Mutating a nanobody against a Lachnospiraceae Hpt domain protein

The target was an Hpt domain-containing protein from Lachnospiraceae, possibly a single domain of a longer chain.

Target sequence: MGVFIDKLEAYGADTEVGLARFAGDEGLYERCFYMLIDDENFATLQEAVAAKKYDEAFSAAHALKGVVGNLELAPLYQAVSVAVESLRASKLDNIEAEVAKVAEEYEKIKAL

The site was mostly helical, comprising A20, R21, F22, L28, R31, C32, M35, L36, D38, N41, H62, A63, G66, V67 and N70, with A23, D25 and D39 in loops. The binder was a nanobody (VHH) of 112 residues, numbered sequentially rather than by an antibody scheme.

Starting sequence: EVQLVESGGGLVQAGGSLRLSCVASGIKFNRYVAAWYRQPPGNERDWVATIFGRLTEQADSVKGRFTVSRDNAKNTLYLQMNSLEPEDTATYYCWDNDPIIWGQGTLVTVSS

Predicted complex (target, then binder):
């Protein structure tokens, strides 16, 4: 078990499931994690919500949810899922706060 | 039953090109994570390339020569291999992470 896996576990990731999703290849798991860090979907989500372009926000949030879910980053996945469901239902009263929670979780994984 | 079937392998001269295909049946490819690996004769299976969402990454040894892509409408993952070298000789496997499944492989032989 490497330093990368230990950091993800401390964050709250289910690394046993995550590692299994990557054929037990810790290097691939870590590589895909850094691909998520560079993924434009989060920036797109933030920009779209700020511009009240909610169709674009949903597309970005939905894509981000899939990427985060495949990495088993549970706290971030939960935050993104809340935003996705609000956007799907057009329940936008709290959308800015929900995206702020996504931003908070995203900063935590960037600091790992 | 779920299976991945690779095709497109064969004998090619150094400097040549091949395009590998991997067709999924019984399930759709994971829309986010899929990969190519290869196993050179007498060696361990090595990572070659990954597609993750819209992002791709290749191993340093094949960067600039190999391109991974997919066509979701055809449920197919591709590996375009250009400027092939004898060290690229291997059985090439495709892989999907949900479900976690490997293809049976396709042999690529690059002659000098």
């Amino acid at each position: 078990m490497g330093v990368f896996i230990d950091k993800l576990e401390a964050y709250g990731a289910d690394t046993e499931v995550g590692l299994a999703r990557f054929a037990g290849d810790e290097g691939l798991y870590e590589r895909c994690f850094y691909m998520l860090i560079d993924d434009e979907n989060f920036a797109t989500l933030q920009e779209a919500v700020a511009a009240k372009k909610y169709d674009e926000a949903f597309s970005a949030a939905h894509a981000l949810k899939g990427v985060v879910g495949n990495l088993e980053l549970a706290p971030l996945y939960q935050a993104v899922s809340v935003a996705v469901e609000s956007l799907r239902a057009s329940k936008l009263d709290n959308i800015e706060a929900e995206v702020a929670k996504v931003a908070e979780e995203y900063e935590k994984i960037k600091a790992l | 039953e779920v299976q991945l079937v690779e095709s497109g392998g064969g004998l090619v001269q150094a400097g040549g090109s091949l395009r590998l295909s991997c067709v999924a049946s019984g399930i759709k490819f994971n829309r986010y994570v899929a990969a190519w690996y290869r196993q050179p004769p007498g060696n361990e299976r090595d990572w070659v390339a990954t597609i993750f969402g819209r992002l791709t990454e290749q191993a340093d040894s094949v960067k600039g020569r190999f391109t991974v892509s997919r066509d979701n409408a055809k449920n197919t993952l591709y590996l375009q291999m250009n400027s092939l070298e004898p060290e690229d000789t291997a059985t090439y496997y495709c892989w999907d992470n949900d479900p976690i499944i490997w293809g049976q492989g396709t042999l690529v032989t690059v002659s000098s």

All structures and outcomes here were computed rather than measured, and real binding may differ. Each mutant was made from the best design so far, the incumbent, and compared with it. Mutations always refer to the binder.

1. L55Q changed a CDR2 leucine whose contacts were unknown, because the starting design could not be placed reliably on the target. Against that design, the mutant won on predicted affinity and became the incumbent. Q55 lay against target M35 and hydrogen-bonded to its backbone. Glutamine can offer both a short nonpolar stem and a polar tip, and the directional bond, which a leucine side chain cannot make, may have helped settle the pose.

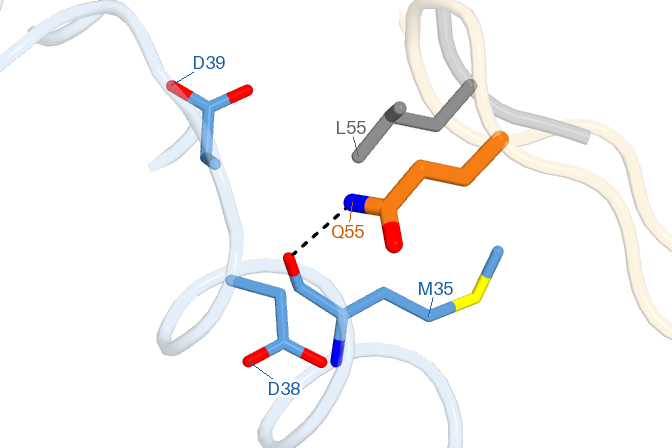
L55Q beside target M35, D38 and D39, with the old side chain gray, the new one orange and target residues blue. Dashes in these pictures mark polar contacts in a single prediction; the text counts only contacts that most of the models share.

2. F52L replaced a CDR2 phenylalanine that rested on target C32, M35, L36, V67 and L71. The model judged it a likely improvement, and it was carried forward. L52 kept C32, M35 and V67 but no longer reached L36 or L71. Binder T50 picked up target M35, while binder W95 and W102 lost target R21 and A23, respectively. The smaller side chain may have let CDR2 sit more comfortably on this hydrophobic patch, even though it touched less of it.

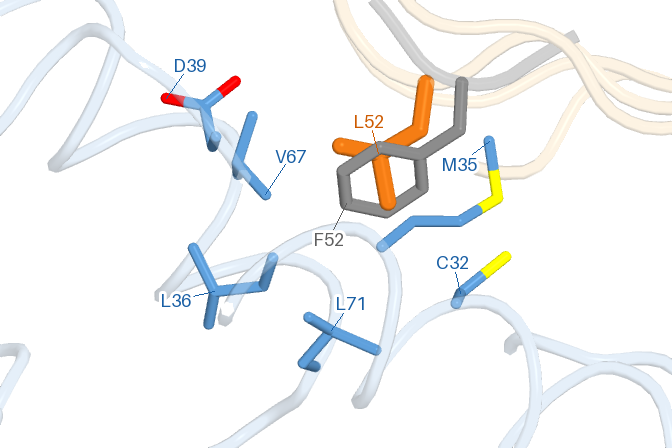
F52L with target C32, M35, L36, V67 and L71.

3. A35L enlarged a CDR1 alanine that only grazed target L28. The sequence containing it was predicted to bind about as tightly as the incumbent, which stayed. L35 made fuller contact with L28, and binder W95, N97 and D98 formed new interactions with target R21. However, binder Y37 lost its hydrogen bond to target D25, and binder T50 and W95 came away from target L28 and F22, respectively. The extra bulk seemed to trade one set of contacts for another.

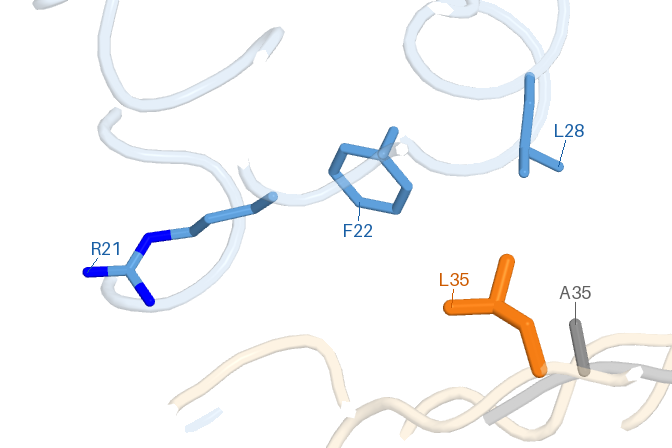
A35L with target R21, F22 and L28.

4. Y32L removed a CDR1 aromatic ring that lay over target G66 and V67. According to the structural model, this decreased binding, and the tyrosine was retained. L32 touched G66 alone, and binder E57 lost its packing against target R31. A glycine leaves a flat spot on a helix, which a broad ring probably covered better than leucine while also reaching the neighboring valine.

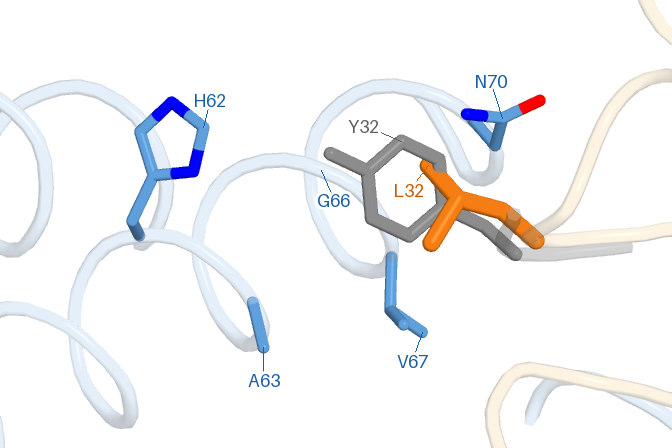
Y32L with target A63, G66, V67 and N70.

5. L52P put proline in place of the leucine contacting target C32, M35 and V67. Against the incumbent, the mutant lost heavily on predicted affinity and was dropped. The model no longer found a dependable binding arrangement, so no new contacts could be read. Proline has a short reach, restricts the backbone and lacks an amide hydrogen, so it may have both vacated the patch and distorted CDR2.

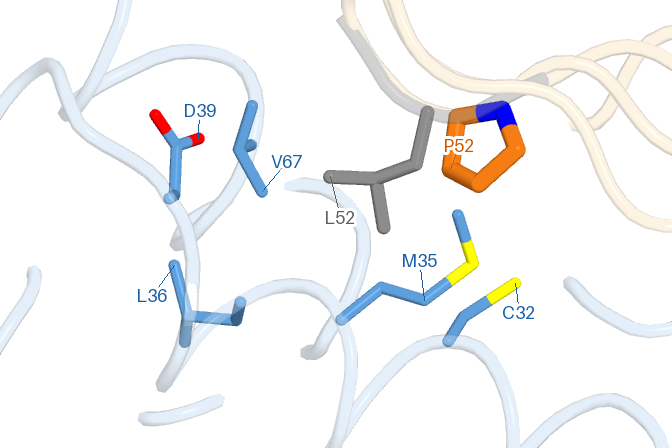
L52P with target C32, M35 and V67.

6. T50I altered a CDR2 threonine sitting against target L28 and M35. It was likely a wash, and the incumbent was kept. I50 touched the same residues, while binder N97 lost its hydrogen bond to the backbone of target R21. Both side chains branch at the beta carbon, and the tie suggested that this shape served the spot with or without a hydroxyl.

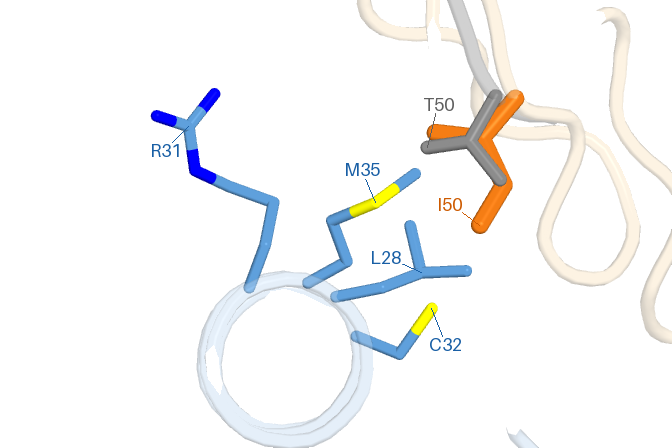
T50I with target L28, R31, C32 and M35.

7. I100E introduced an acid in CDR3, where isoleucine leaned on target R21. The sequence containing it was predicted to bind more loosely and was set aside. E100 did not pair with the arginine or hold any lasting target contact, and the salt bridge from binder D98 to R21 disappeared. Binder R54 gained a salt bridge to target E40, and binder P99 reached target A20, but these did not compensate. R21 apparently served position 100 as a packing surface, which a nearby opposite charge could not exploit.

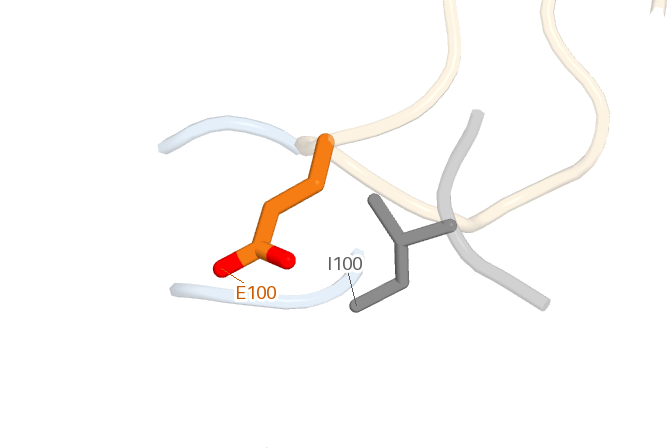
I100E, with the old binder laid onto the new pose and no target residue close enough to be drawn.

8. V33M lengthened a CDR1 valine that touched target F22 and N70. In the structural model, binding decreased, so valine stayed. M33 kept F22 and reached L28 but left N70. Binder W95 gained contact with target R21, while binder N97 lost its hydrogen bond to that residue's backbone. The long, flexible methionine probably fitted this space less well than a compact, branched side chain.

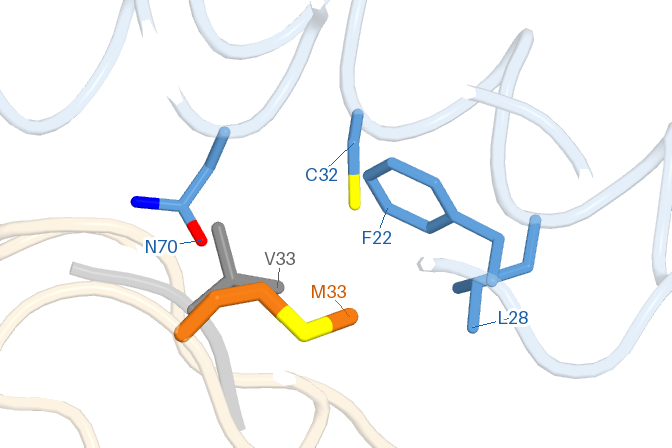
V33M with target F22, L28, C32 and N70.

9. N97L replaced a CDR3 asparagine that lay against target R21 and hydrogen-bonded to its backbone. The mutant lost to the incumbent on predicted affinity and was not kept. L97 turned to target F22 and N70, and binder W47 lost contact with target L28. Leucine's side chain cannot hydrogen-bond, and the new packing seemingly failed to repay the loss of a polar anchor.

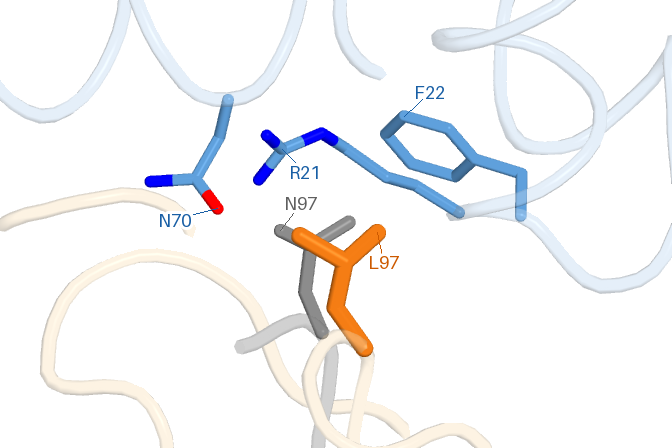
N97L with target R21, F22 and N70.

10. D98S removed the CDR3 aspartate that formed a salt bridge with target R21. The model rated it a probable draw, leaving the incumbent in place. S98 only brushed target R21 and N70. The salt bridge therefore appeared to be worth little, as is common when an ion pair gains about as much as it costs to strip water from the charges.

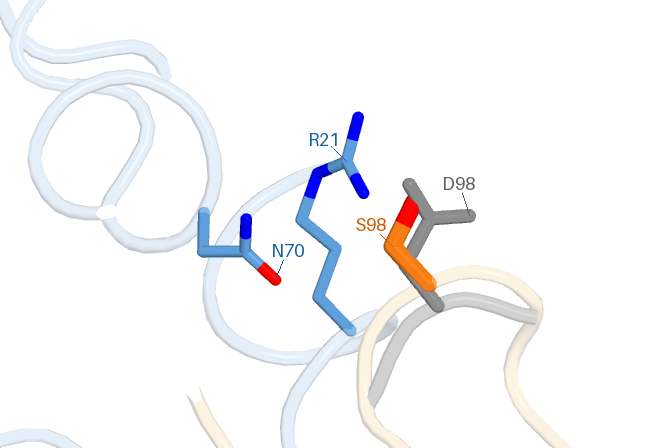
D98S with target R21 and N70.

11. T50K placed a lysine where threonine met target L28 and M35. The sequence containing it was predicted to bind far more loosely and was discarded. Its position on the target became uncertain. Since isoleucine had been tolerated here, the likely problem was a long, charged side chain pushed among nonpolar residues, with the like charge of target R31 nearby.

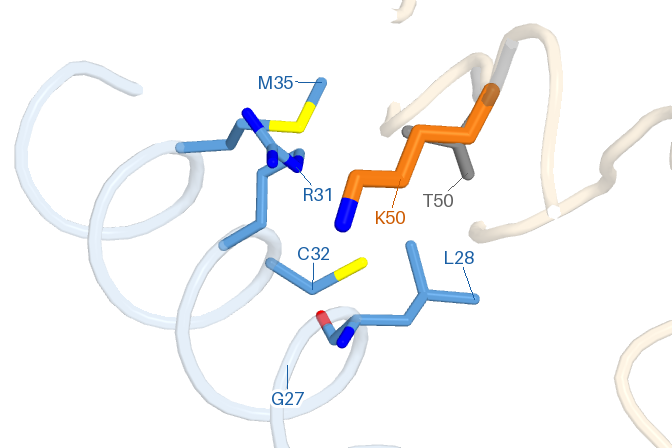
T50K, with the mutant laid onto the earlier design's pose, near target L28, R31, C32 and M35.

12. Q55I exchanged the glutamine that hydrogen-bonded to the backbone of target M35 and, in the incumbent, touched both M35 and D38. According to the structural model, the mutation weakened binding, and Q55 remained. I55 contacted target M35 and D39 without the hydrogen bond. Like the original leucine, it was purely nonpolar, which suggested that packing alone was not enough at this acidic edge of the site.

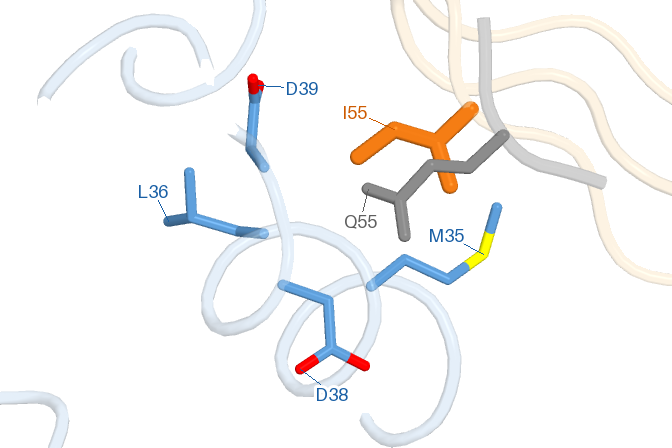
Q55I with target M35, D38 and D39.

13. L52M/Q55F changed both the leucine on target C32, M35 and V67 and the glutamine bonded to the M35 backbone and touching D38. Against the incumbent, the double mutant lost by a wide margin on predicted affinity, and neither mutation was kept. No trustworthy pose emerged. Phenylalanine could not supply the hydrogen bond and methionine may have fitted less snugly, but neither was tested alone, so the loss could not be apportioned.

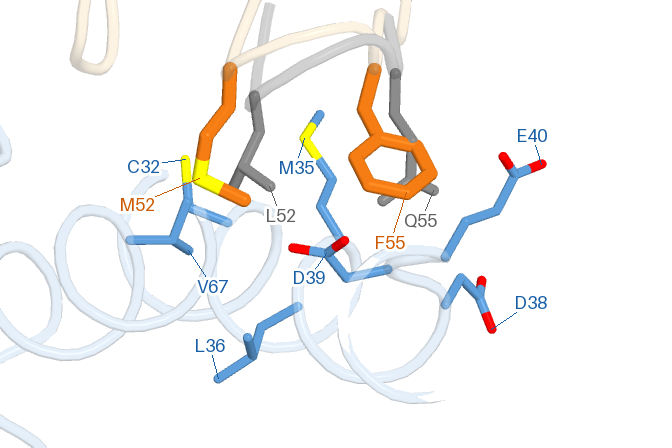
L52M/Q55F with target C32, M35, D38, D39 and V67.

14. Q55E swapped the amide for a carboxylate in the side chain that bonded to the backbone of target M35 and lay by D38. It was likely a setback, and the incumbent stood. E55 sat close to the like charges of target D39 and E40. Binder N97 traded its hydrogen bond to the backbone of target R21 for one to N70, and binder W95 gained contact with R21. Glutamate has nearly the shape of glutamine, so repulsion and the missing hydrogen-bond donor were the probable causes.

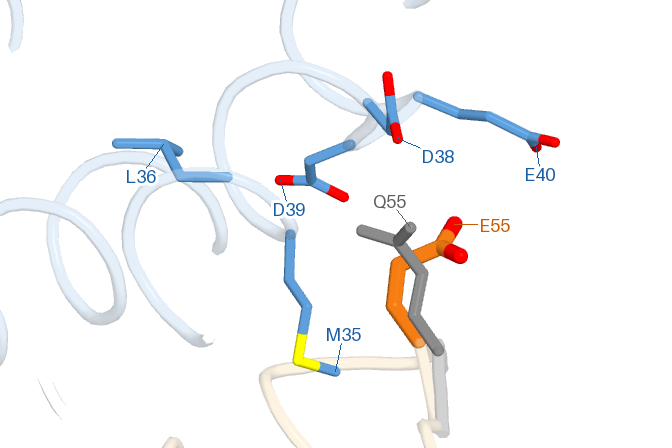
Q55E with target M35, D38, D39 and E40.

15. G53L added a side chain to a CDR2 glycine that had no persistent contact with the target. The sequence containing it was predicted to bind far more tightly and became the incumbent. L53 settled against target A63 and V67. Binder R54 formed a salt bridge with target E40, and binder W95 and W102 regained target R21 and A23, respectively. The leucine probably covered unused nonpolar surface next to L52, and replacing glycine may also have steadied the loop.

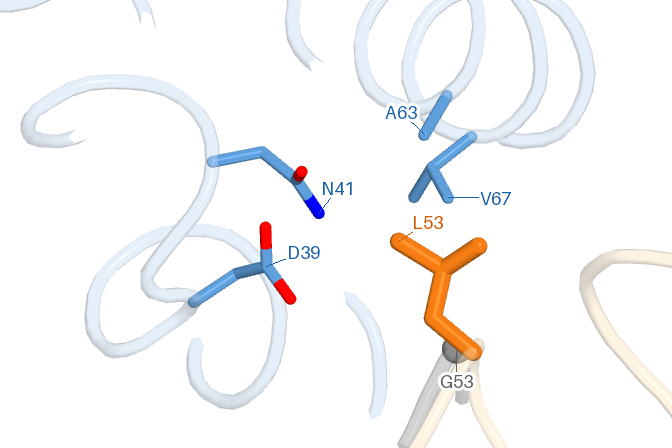
G53L with target D39, N41, A63 and V67.

16. L52I substituted an isomer for the leucine on target C32, M35 and V67. According to the structural model, binding fell sharply, so L52 was retained. I52 kept C32 and M35 but exchanged V67 for L36. Binder L53 lost target A63 and binder T50 lost target M35, although binder Y32, V33 and Y37 gained target N70, C32 and A23, respectively. With size and hydrophobicity essentially unchanged, branching closer to the backbone probably disturbed the seating of CDR2.

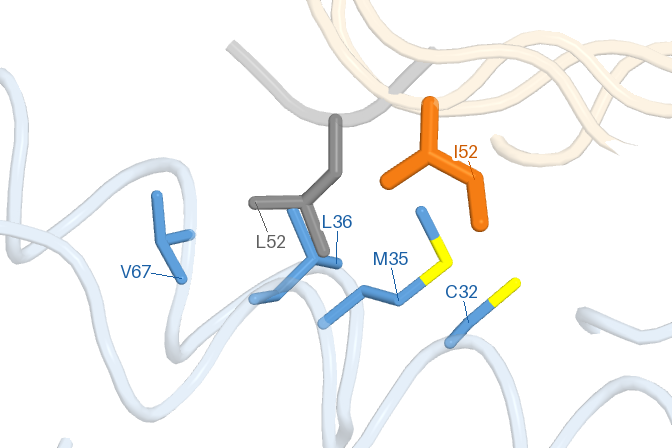
L52I with target C32, M35, L36 and V67.

17. I100E was tried again, now alongside L53, with the isoleucine still resting on target R21. The mutant lost badly to the incumbent on predicted affinity and was dropped. E100 again found no stable partner. Binder P99 moved against target A20 and R21, but binder N97 lost its hydrogen bond to the R21 backbone, binder D98 lost its salt bridge and binder W95 left target A23. Since removing the salt bridge through D98S had cost little, the lost packing and wider CDR3 rearrangement were likelier explanations.

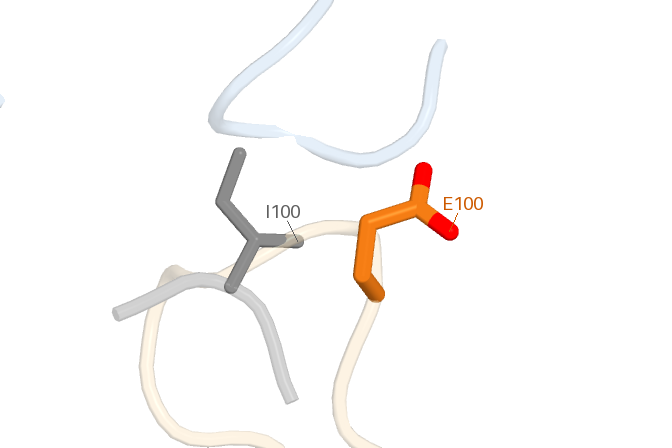
I100E in the L53 background, with the old binder laid onto the new pose and no target residue near enough to be drawn.

18. D98I put a hydrophobic residue in place of the aspartate paired with target R21. It was likely neutral, and D98 stayed. I98 lay against target R21 and N70. With acidic, small polar and nonpolar side chains all faring alike, this position seemed to contribute little.

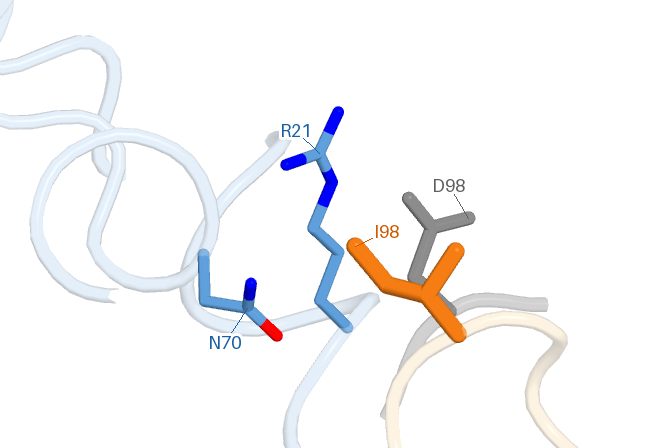
D98I with target R21 and N70.

19. V33I/R54K changed the CDR1 valine touching target F22 and N70 and the CDR2 arginine that formed a salt bridge with target E40. The sequence containing both was predicted to bind more tightly and became the incumbent. I33 kept F22 and N70 and added C32, whereas K54 held no regular target contact. Binder W95 lost target R21 and A23. Isoleucine may have filled more space while preserving the branching that methionine lacked, but neither mutation was tested alone, so neither could be credited.

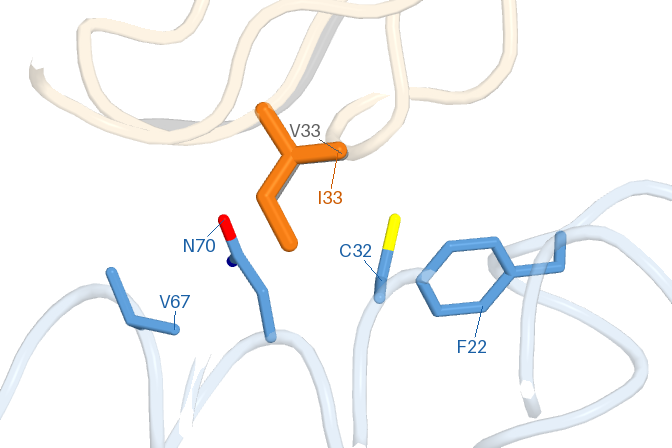
V33I with target F22, C32, V67 and N70.

The best design overall carried V33I/F52L/G53L/R54K/L55Q. It was predicted to bind far better than the starting design, and its interface was modelled with confidence.

Final sequence: EVQLVESGGGLVQAGGSLRLSCVASGIKFNRYIAAWYRQPPGNERDWVATILLKQTEQADSVKGRFTVSRDNAKNTLYLQMNSLEPEDTATYYCWDNDPIIWGQGTLVTVSS

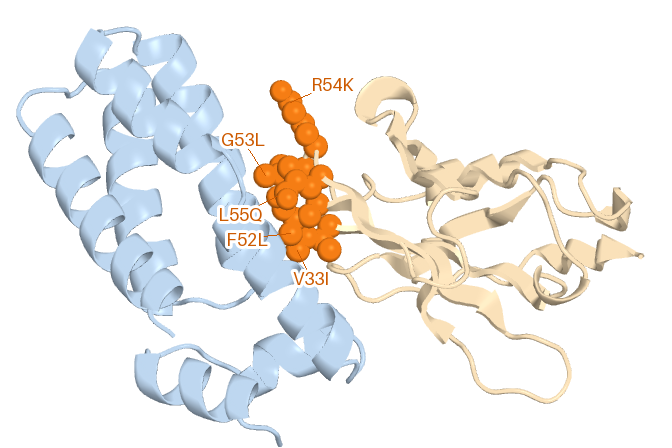
The whole final complex, with the target pale blue, the binder pale orange and the side chains that differ from the start as orange spheres.

The predictions favored a closely fitted hydrophobic center supplied by CDR2 and CDR1. Binder L52 covered target C32, M35 and V67, and binder L53 extended that cover to A63. Binder position 50 accepted threonine or isoleucine against target L28 and M35. An aromatic ring at binder 32 suited target G66 and V67, and a compact, branched residue at 33 suited F22 and N70.

Around this center, the predictions favored neutral amides that could hydrogen-bond to the target backbone, binder Q55 at M35 and binder N97 at R21, together with a nonpolar I100 against target A20 and R21. The final interface also included binder N30 bonded to target N70, Y37 bonded to D25, W47 against L28 and R31, E57 paired with R31, and W95 against F22 and L28, though none of these binder residues was mutated. The salt bridges from binder 54 and 98 appeared dispensable.

The predictions disfavored proline or isoleucine at binder 52, lysine at 50, leucine at 32, methionine at 33, glutamate at 55 or 100, and nonpolar replacements for the amides at 55 and 97.